# Mutating a minibinder against a Tetrahymena NUDIX hydrolase

The target is a NUDIX hydrolase from Tetrahymena thermophila, possibly just one domain of the protein.

Target sequence: MDRPKIGVGVFIFNKDINKFLMSKRKDCGRVALMGGHLERFETICECAQREVLEESNLSIPLLHYREYPTAFNAINKEDNYHYVTFFAVAIKPDDQEFSNTEPEKQEDWEWYGEEEFIKVYKEKKLYYSIECLFKSCNEDFNILIERIKQLIK

The starting binder is a helical protein of 90 residues: HLSPEEEEYRRTLLYLLERHLERLKRKLRRLEAAMAGGPDGEEYEEDEDDDAADDEEPALIRRMSPAERAKLIVAIRARIAHIEARIASL

This is the structural model for those sequences.
Amino acid sequence: MDRPKIGVGVFIFNKDINKFLMSKRKDCGRVALMGGHLERFETICECAQREVLEESNLSIPLLHYREYPTAFNAINKEDNYHYVTFFAVAIKPDDQEFSNTEPEKQEDWEWYGEEEFIKVYKEKKLYYSIECLFKSCNEDFNILIERIKQLIK
Amino acid sequence: HLSPEEEEYRRTLLYLLERHLERLKRKLRRLEAAMAGGPDGEEYEEDEDDDAADDEEPALIRRMSPAERAKLIVAIRARIAHIEARIASL
């Protein structure tokens, strides 16, 4: 009997904390964050650090990550999707450039601000766990951003 | 001269880069086996440690055309070289 998977999604923000990196996944067409499976004995931030390095070449010190305080039990039976997902947050270092290191899995990383994010959400193209998180923010991008700013200060 | 904090970050980065390098080398072996294999010739090392392989990576490789796999092989070799250079600079 299959159990739900445990994942970590990572918000990588610009320095103004008004845009973050996302890309369209090739396996489902939904727009998602960097991230992956939580491994045994990793903390949430350790998983975030590893996945961000592996998927973008960004090397961000562990102490620069913050864990989002809520996990989300994201379920879509029609698409055979069930993850319990944690989130982590960091700011892209000014002196580094990112790239798409796994082009067979997703499109290139792009900056998404409010307009881009809301459009994807309304089109029902947001990745499942991120949709759950956004609904918990009352579908309000400014609430999401405010919560992130409280974590980073 | 590195501070203790800089040394710890360097050690962490080295660990992560070496781990990523190993994962890429396994992926390269799978892609090369798929390119070389006919119906009878698809022998490659069995990997019982599934830390990098999600249940979807082998299926993704099988769905690729030979041209797509060849392009990915070239890209992975370049990424391996890049990571090796980063490791050497630490």

The target's site includes a helix carrying Gln49, Arg50, Leu53 and Glu54, the following loop from Asn57 to Pro61, Glu39 nearby, and a charged loop from Thr101 to Lys105.

All structures and binding effects here come from a prediction model, so treat them as informed guesses, not measurements. Each candidate carries two binder mutations and is compared with the template, the best design so far.

## 1. Thr12Val and Arg86Met

Predicted affinity decreases with Thr12Val and Arg86Met. Position 12, in the first helix, only grazes the target's Gln49 either way. Arg86, in the third helix, hydrogen-bonds to the target's Ser59 and Asn57 backbone. Methionine cannot donate those bonds and makes no lasting contact, which probably explains the loss.

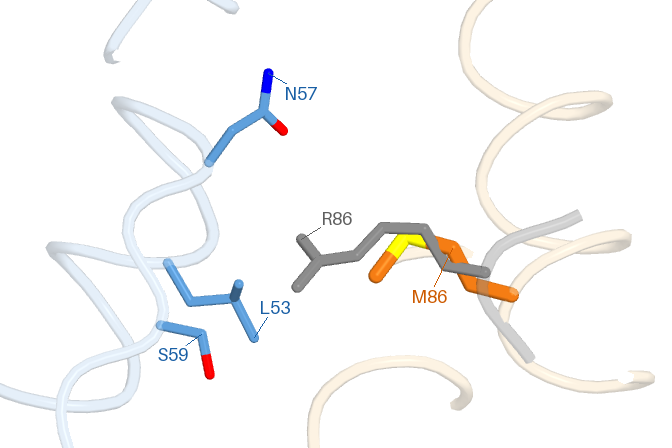
Arg86Met beside Leu53, Asn57 and Ser59, with the old side chain gray, the new one orange and target residues blue. Dashes in these pictures mark polar contacts in a single prediction; the text counts only contacts that most of the models share.

## 2. Arg23Trp and Arg79Lys

Arg23Trp with Arg79Lys comes out far behind in the prediction. In the template, first-helix Arg23 forms salt bridges with the target's Glu54 and Glu102, while third-helix Arg79 hydrogen-bonds to the target's Thr101 backbone. The candidate cannot be placed reliably, so its contacts are unknown. Putting a bulky, neutral ring between two carboxylates is a plausible cause.

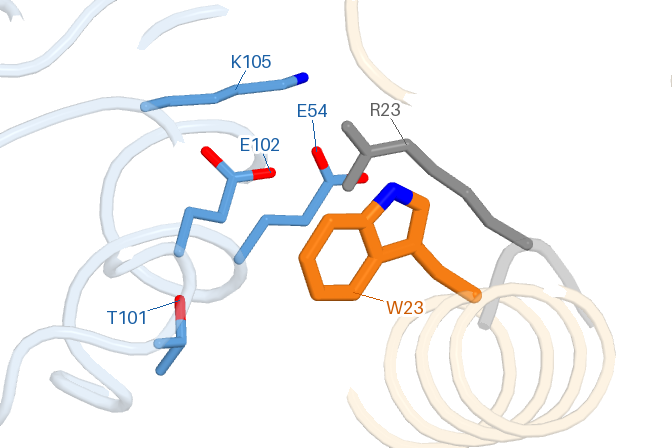
Arg23Trp with the target's Glu54, Thr101, Glu102 and Lys105.

## 3. Tyr9Ala and Arg79Asn

The binder carrying Tyr9Ala and Arg79Asn is predicted to bind more tightly and becomes the template. Alanine, in the first helix, gives up tyrosine's hydrogen bond to the target's Ser59 backbone and its contact with Pro61. Asn79 still touches the target's Thr101, without the hydrogen bond.

Those losses don't explain a gain. The benefit may be indirect, since binder Lys27 now pairs with target Glu102 and binder Leu72 reaches target Pro103.

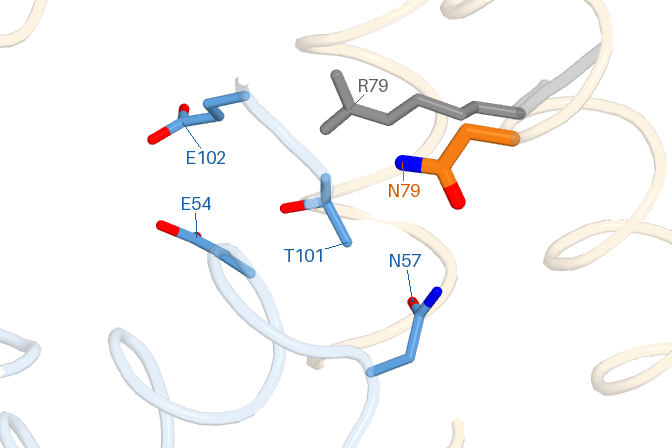
Arg79Asn with the target's Glu54, Asn57, Thr101 and Glu102.

## 4. Leu16Tyr and Asp49Phe

Leu16Tyr plus Asp49Phe leaves predicted affinity about the same, so the template stays. First-helix Leu16 lies against the target's Gln49, Arg50 and Leu53. Tyrosine trades Leu53 for Glu46 and hydrogen-bonds to the target's Glu42, while the binder shifts and loses its Lys27 bridge to target Glu102. Gains and losses may cancel. Binder loop position 49 makes no stable contact in either form.

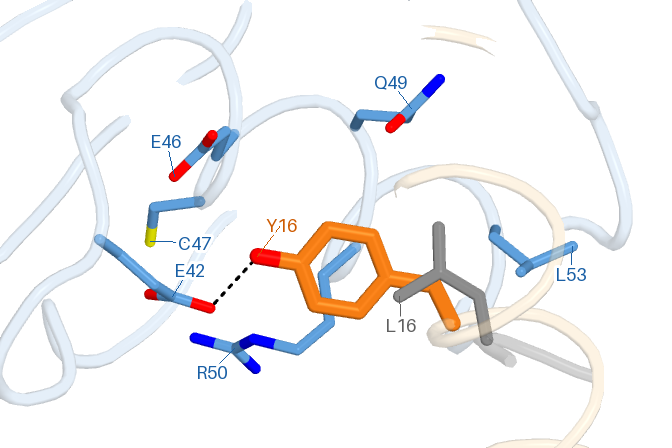
Leu16Tyr with the target's Glu42, Glu46, Gln49, Arg50 and Leu53.

## 5. Leu13Phe and Asn79Ile

Combining Leu13Phe and Asn79Ile is computed to be unfavorable. First-helix Leu13 only brushes the target's Leu53 and Ser59, whereas phenylalanine rests against its Gln49, Ser59, Ile60 and Pro61. Ile79 keeps touching target Thr101. The broader contact brings no net benefit, perhaps because binder Lys27 lets go of target Glu102.

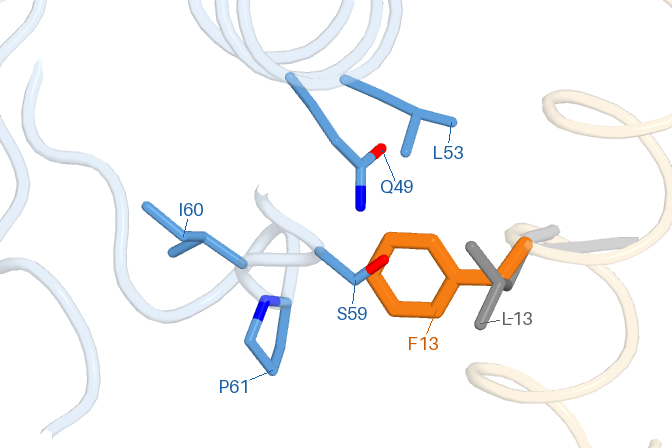
Leu13Phe with the target's Gln49, Leu53, Ser59, Ile60 and Pro61.

## 6. Leu16Val and Arg23Lys

With Leu16Val and Arg23Lys, the model predicts weaker binding. The shorter valine no longer reaches the target's Arg50. Lys23 keeps the salt bridge to target Glu54 but sits near Arg50, a like charge. Binder Lys27 and Arg86 also lose their links to target Glu102 and Asn57, respectively. Either mutation could be responsible.

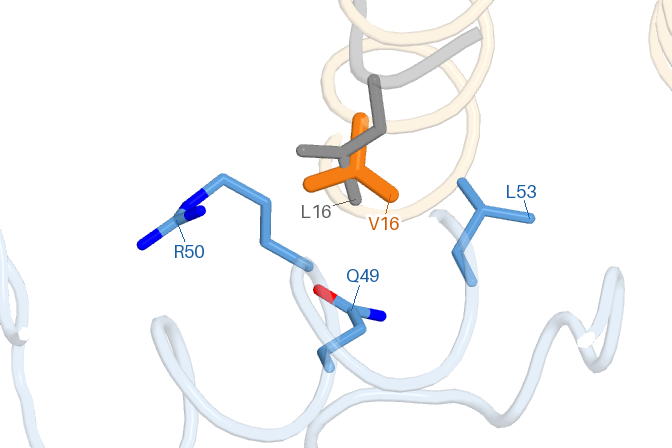
Leu16Val with the target's Gln49, Arg50 and Leu53.

## 7. Ala53Arg and His82Asn

Ala53Arg together with His82Asn finishes about level in the prediction and is not kept. Ala53, in the binder's second helix, touches the target's His37 and forms a backbone hydrogen bond with it. Arginine instead bridges to target Glu102 and hydrogen-bonds to Gln106, but approaches the positive Arg25. In the third helix, Asn82 has less contact with target Asn57 than histidine does. These exchanges seem to balance.

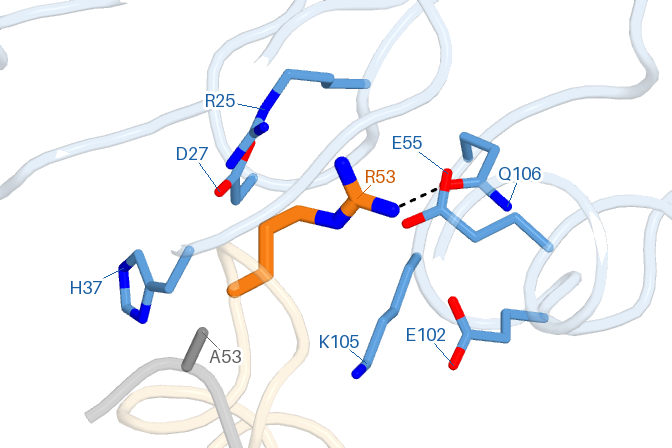
Ala53Arg with the target's Arg25, His37, Glu102 and Gln106.

## 8. Leu13Thr and Leu72Tyr

Predicted affinity decreases sharply for Leu13Thr with Leu72Tyr. Threonine loses leucine's light touch on the target's Leu53, and third-helix Tyr72 meets the target's Pro103 and Glu104 just as leucine does. Such small contact changes don't account for the drop, though both mutations add polarity where a greasy side chain may fit better.

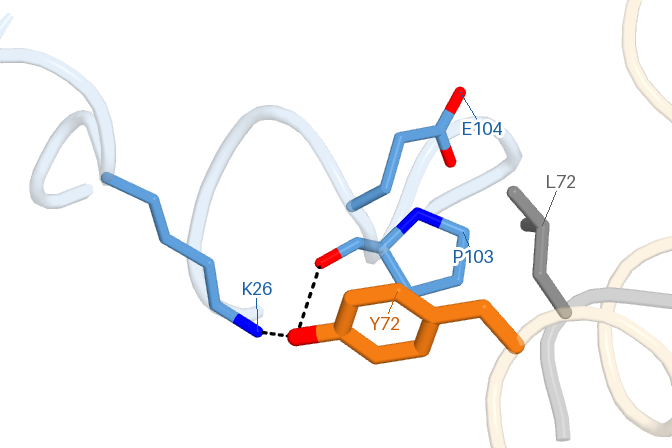
Leu72Tyr with the target's Lys26, Pro103 and Glu104.

## 9. Ala9His and Leu60Ile

Ala9His paired with Leu60Ile is computed to be favorable, and both mutations enter the template. Histidine restores a ring against the target's Pro61, where alanine makes no lasting contact. In the second helix, Leu60 only skims target Lys105, while isoleucine settles against both Glu104 and Lys105, presumably along their aliphatic portions. Binder Met64 loses touch with Glu104. Either new contact could supply the gain.

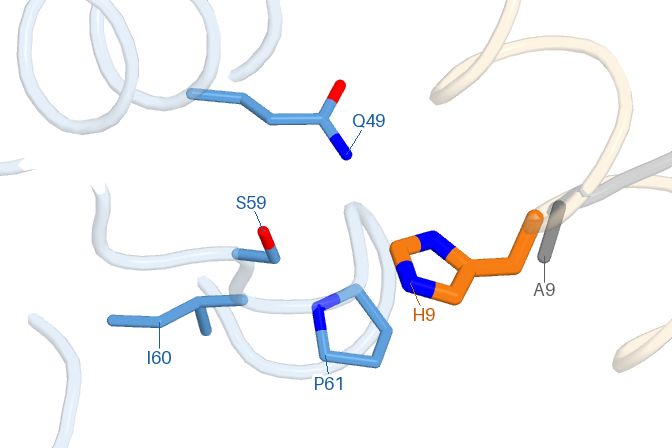
Ala9His with the target's Gln49, Ser59, Ile60 and Pro61.

## 10. Ala52Glu and Ala53Ser

The prediction is essentially unchanged by Ala52Glu and Ala53Ser, and the template stands. Both second-helix alanines lie at the fringe of the target's His37. Glu52 reaches target Glu39, adding contact but bringing negative charges together, while Ser53 makes no regular contact. This edge looks fairly tolerant.

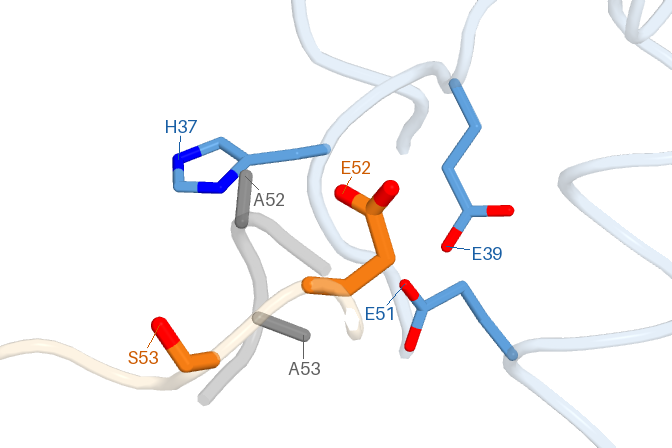
Ala52Glu and Ala53Ser with the target's His37, Glu39 and Glu51.

## 11. Glu5Ala and Arg19Gln

Glu5Ala with Arg19Gln is predicted to bind much more weakly. Both sit in the first helix, where Glu5 has only a glancing contact with target Leu63 to lose. Arg19 bridges the target's Glu39 and Glu54 while lying against Arg50. Neutral glutamine holds none of these, making it the likelier cause. Binder Lys27 also loses target Glu102.

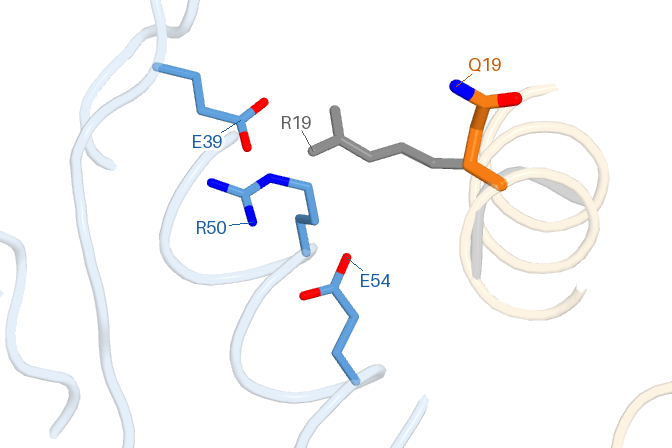
Arg19Gln with the target's Glu39, Arg50 and Glu54.

## 12. Glu5Tyr and Arg19Lys

The candidate with Glu5Tyr and Arg19Lys is inferior by the score. Tyr5 gains contact with the target's Leu63, and binder Asp54 pairs with target Lys105. Lys19, however, forms neither of arginine's salt bridges and remains near the target's positive Arg50. Charge alone seems insufficient here, and arginine's longer reach and forked tip probably matter.

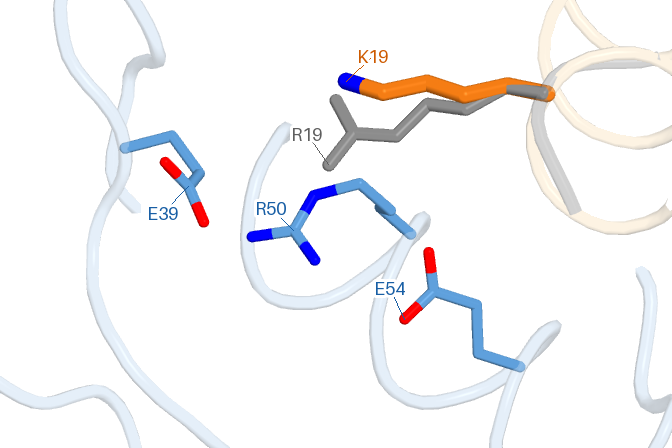
Arg19Lys with the target's Glu39, Arg50 and Glu54.

## 13. His20Tyr and Arg23Lys

His20Tyr and Arg23Lys produce a computed tie, so neither is adopted. First-helix Tyr20 keeps histidine's contact with the target's Glu54 and adds a hydrogen bond to its backbone. Lys23 bridges to Glu54 in place of Glu102, while binder Arg19 loses Glu54 and binder Lys27 loses Glu102. Tyrosine may be offsetting a cost of lysine, but neither is tested alone.

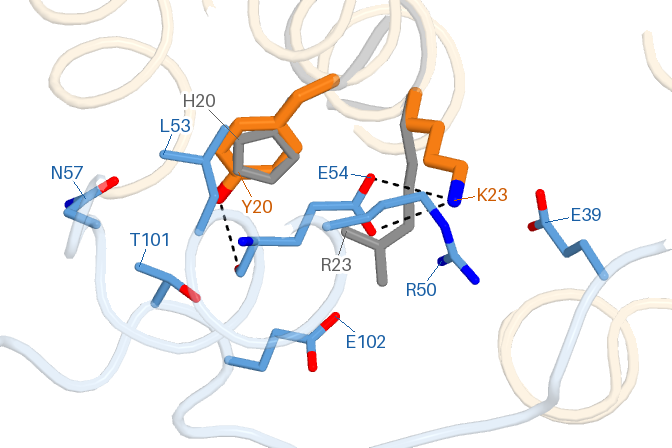
His20Tyr and Arg23Lys with the target's Arg50, Glu54 and Glu102.

## 14. Leu17Ala and Arg19Ala

Leu17Ala plus Arg19Ala falls far behind in the prediction. First-helix Leu17 provides hydrophobic contact with the target's Leu53, which alanine scarcely reaches. Ala19 abandons the bridges to target Glu39 and Glu54, and binder Lys27 again releases target Glu102. Both truncations probably contribute, and the result fits the other replacements of Arg19.

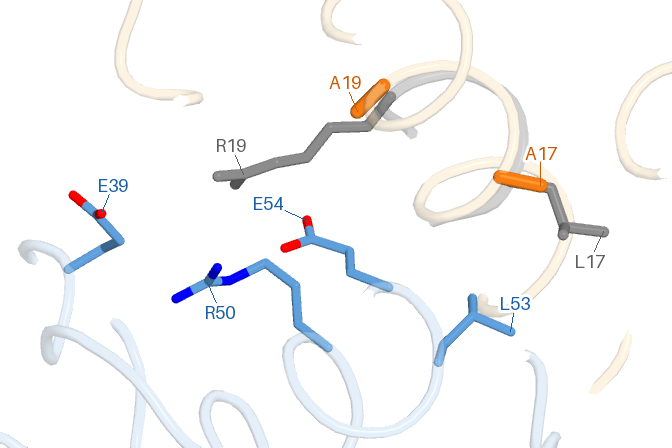
Leu17Ala and Arg19Ala with the target's Glu39, Arg50, Leu53 and Glu54.

## 15. Ile60Ser and Arg86Asp

Ile60Ser with Arg86Asp is computed to be strongly unfavorable. Serine loses isoleucine's contact with the target's Glu104 and Lys105, and the short, acidic Asp86 loses the hydrogen bonds to target Asn57 and Ser59. The binder shifts, and its Arg19 parts from target Glu54. Removing anchors on separate loops plausibly loosens the whole interface.

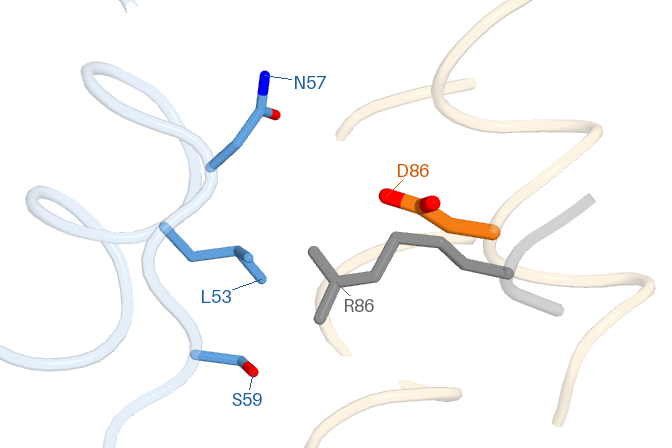
Arg86Asp with the target's Leu53, Asn57 and Ser59.

## What this target wants from a binder

The best design overall is candidate 9, carrying Tyr9His, Leu60Ile and Arg79Asn relative to the start. It is predicted to bind far more tightly than the starting binder, with a confidently modelled interface.

Final sequence: HLSPEEEEHRRTLLYLLERHLERLKRKLRRLEAAMAGGPDGEEYEEDEDDDAADDEEPAIIRRMSPAERAKLIVAIRANIAHIEARIASL

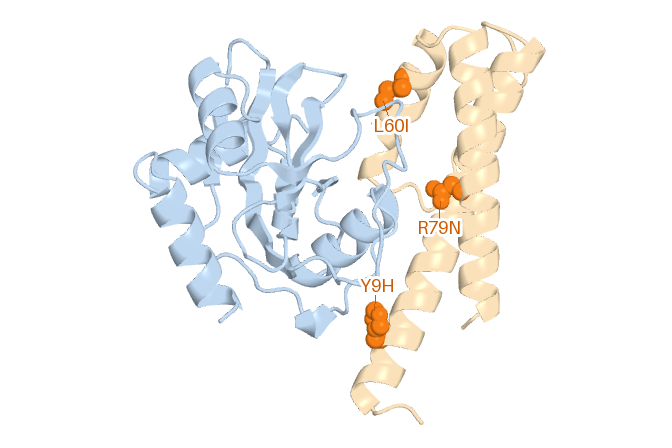
The final complex, with the target pale blue, the binder pale orange and side chains that differ from the start as orange spheres.

Because mutations come in pairs, individual preferences are inferences. The clearest is for arginine at binder position 19, spanning the target's Glu39 and Glu54. The predictions also favor Arg86 as a hydrogen-bond donor to target Asn57 and Ser59, and positive residues at 23 and 27 facing target Glu54, Glu102 and Glu104.

Around those polar anchors, they favor leucines at binder positions 13, 16 and 17, along the target's Gln49 to Ser59 stretch. Binder Ile60 and Leu72 cover the target's Pro103 to Lys105, and His9 meets target Pro61. Position 79 can do without arginine, and 52 and 53 appear flexible.

The predictions argue against replacing Arg19 or Arg86, putting tryptophan at 23, or shrinking the hydrophobic contact residues. Added bulk is no sure gain either, particularly when existing salt bridges are lost along the way.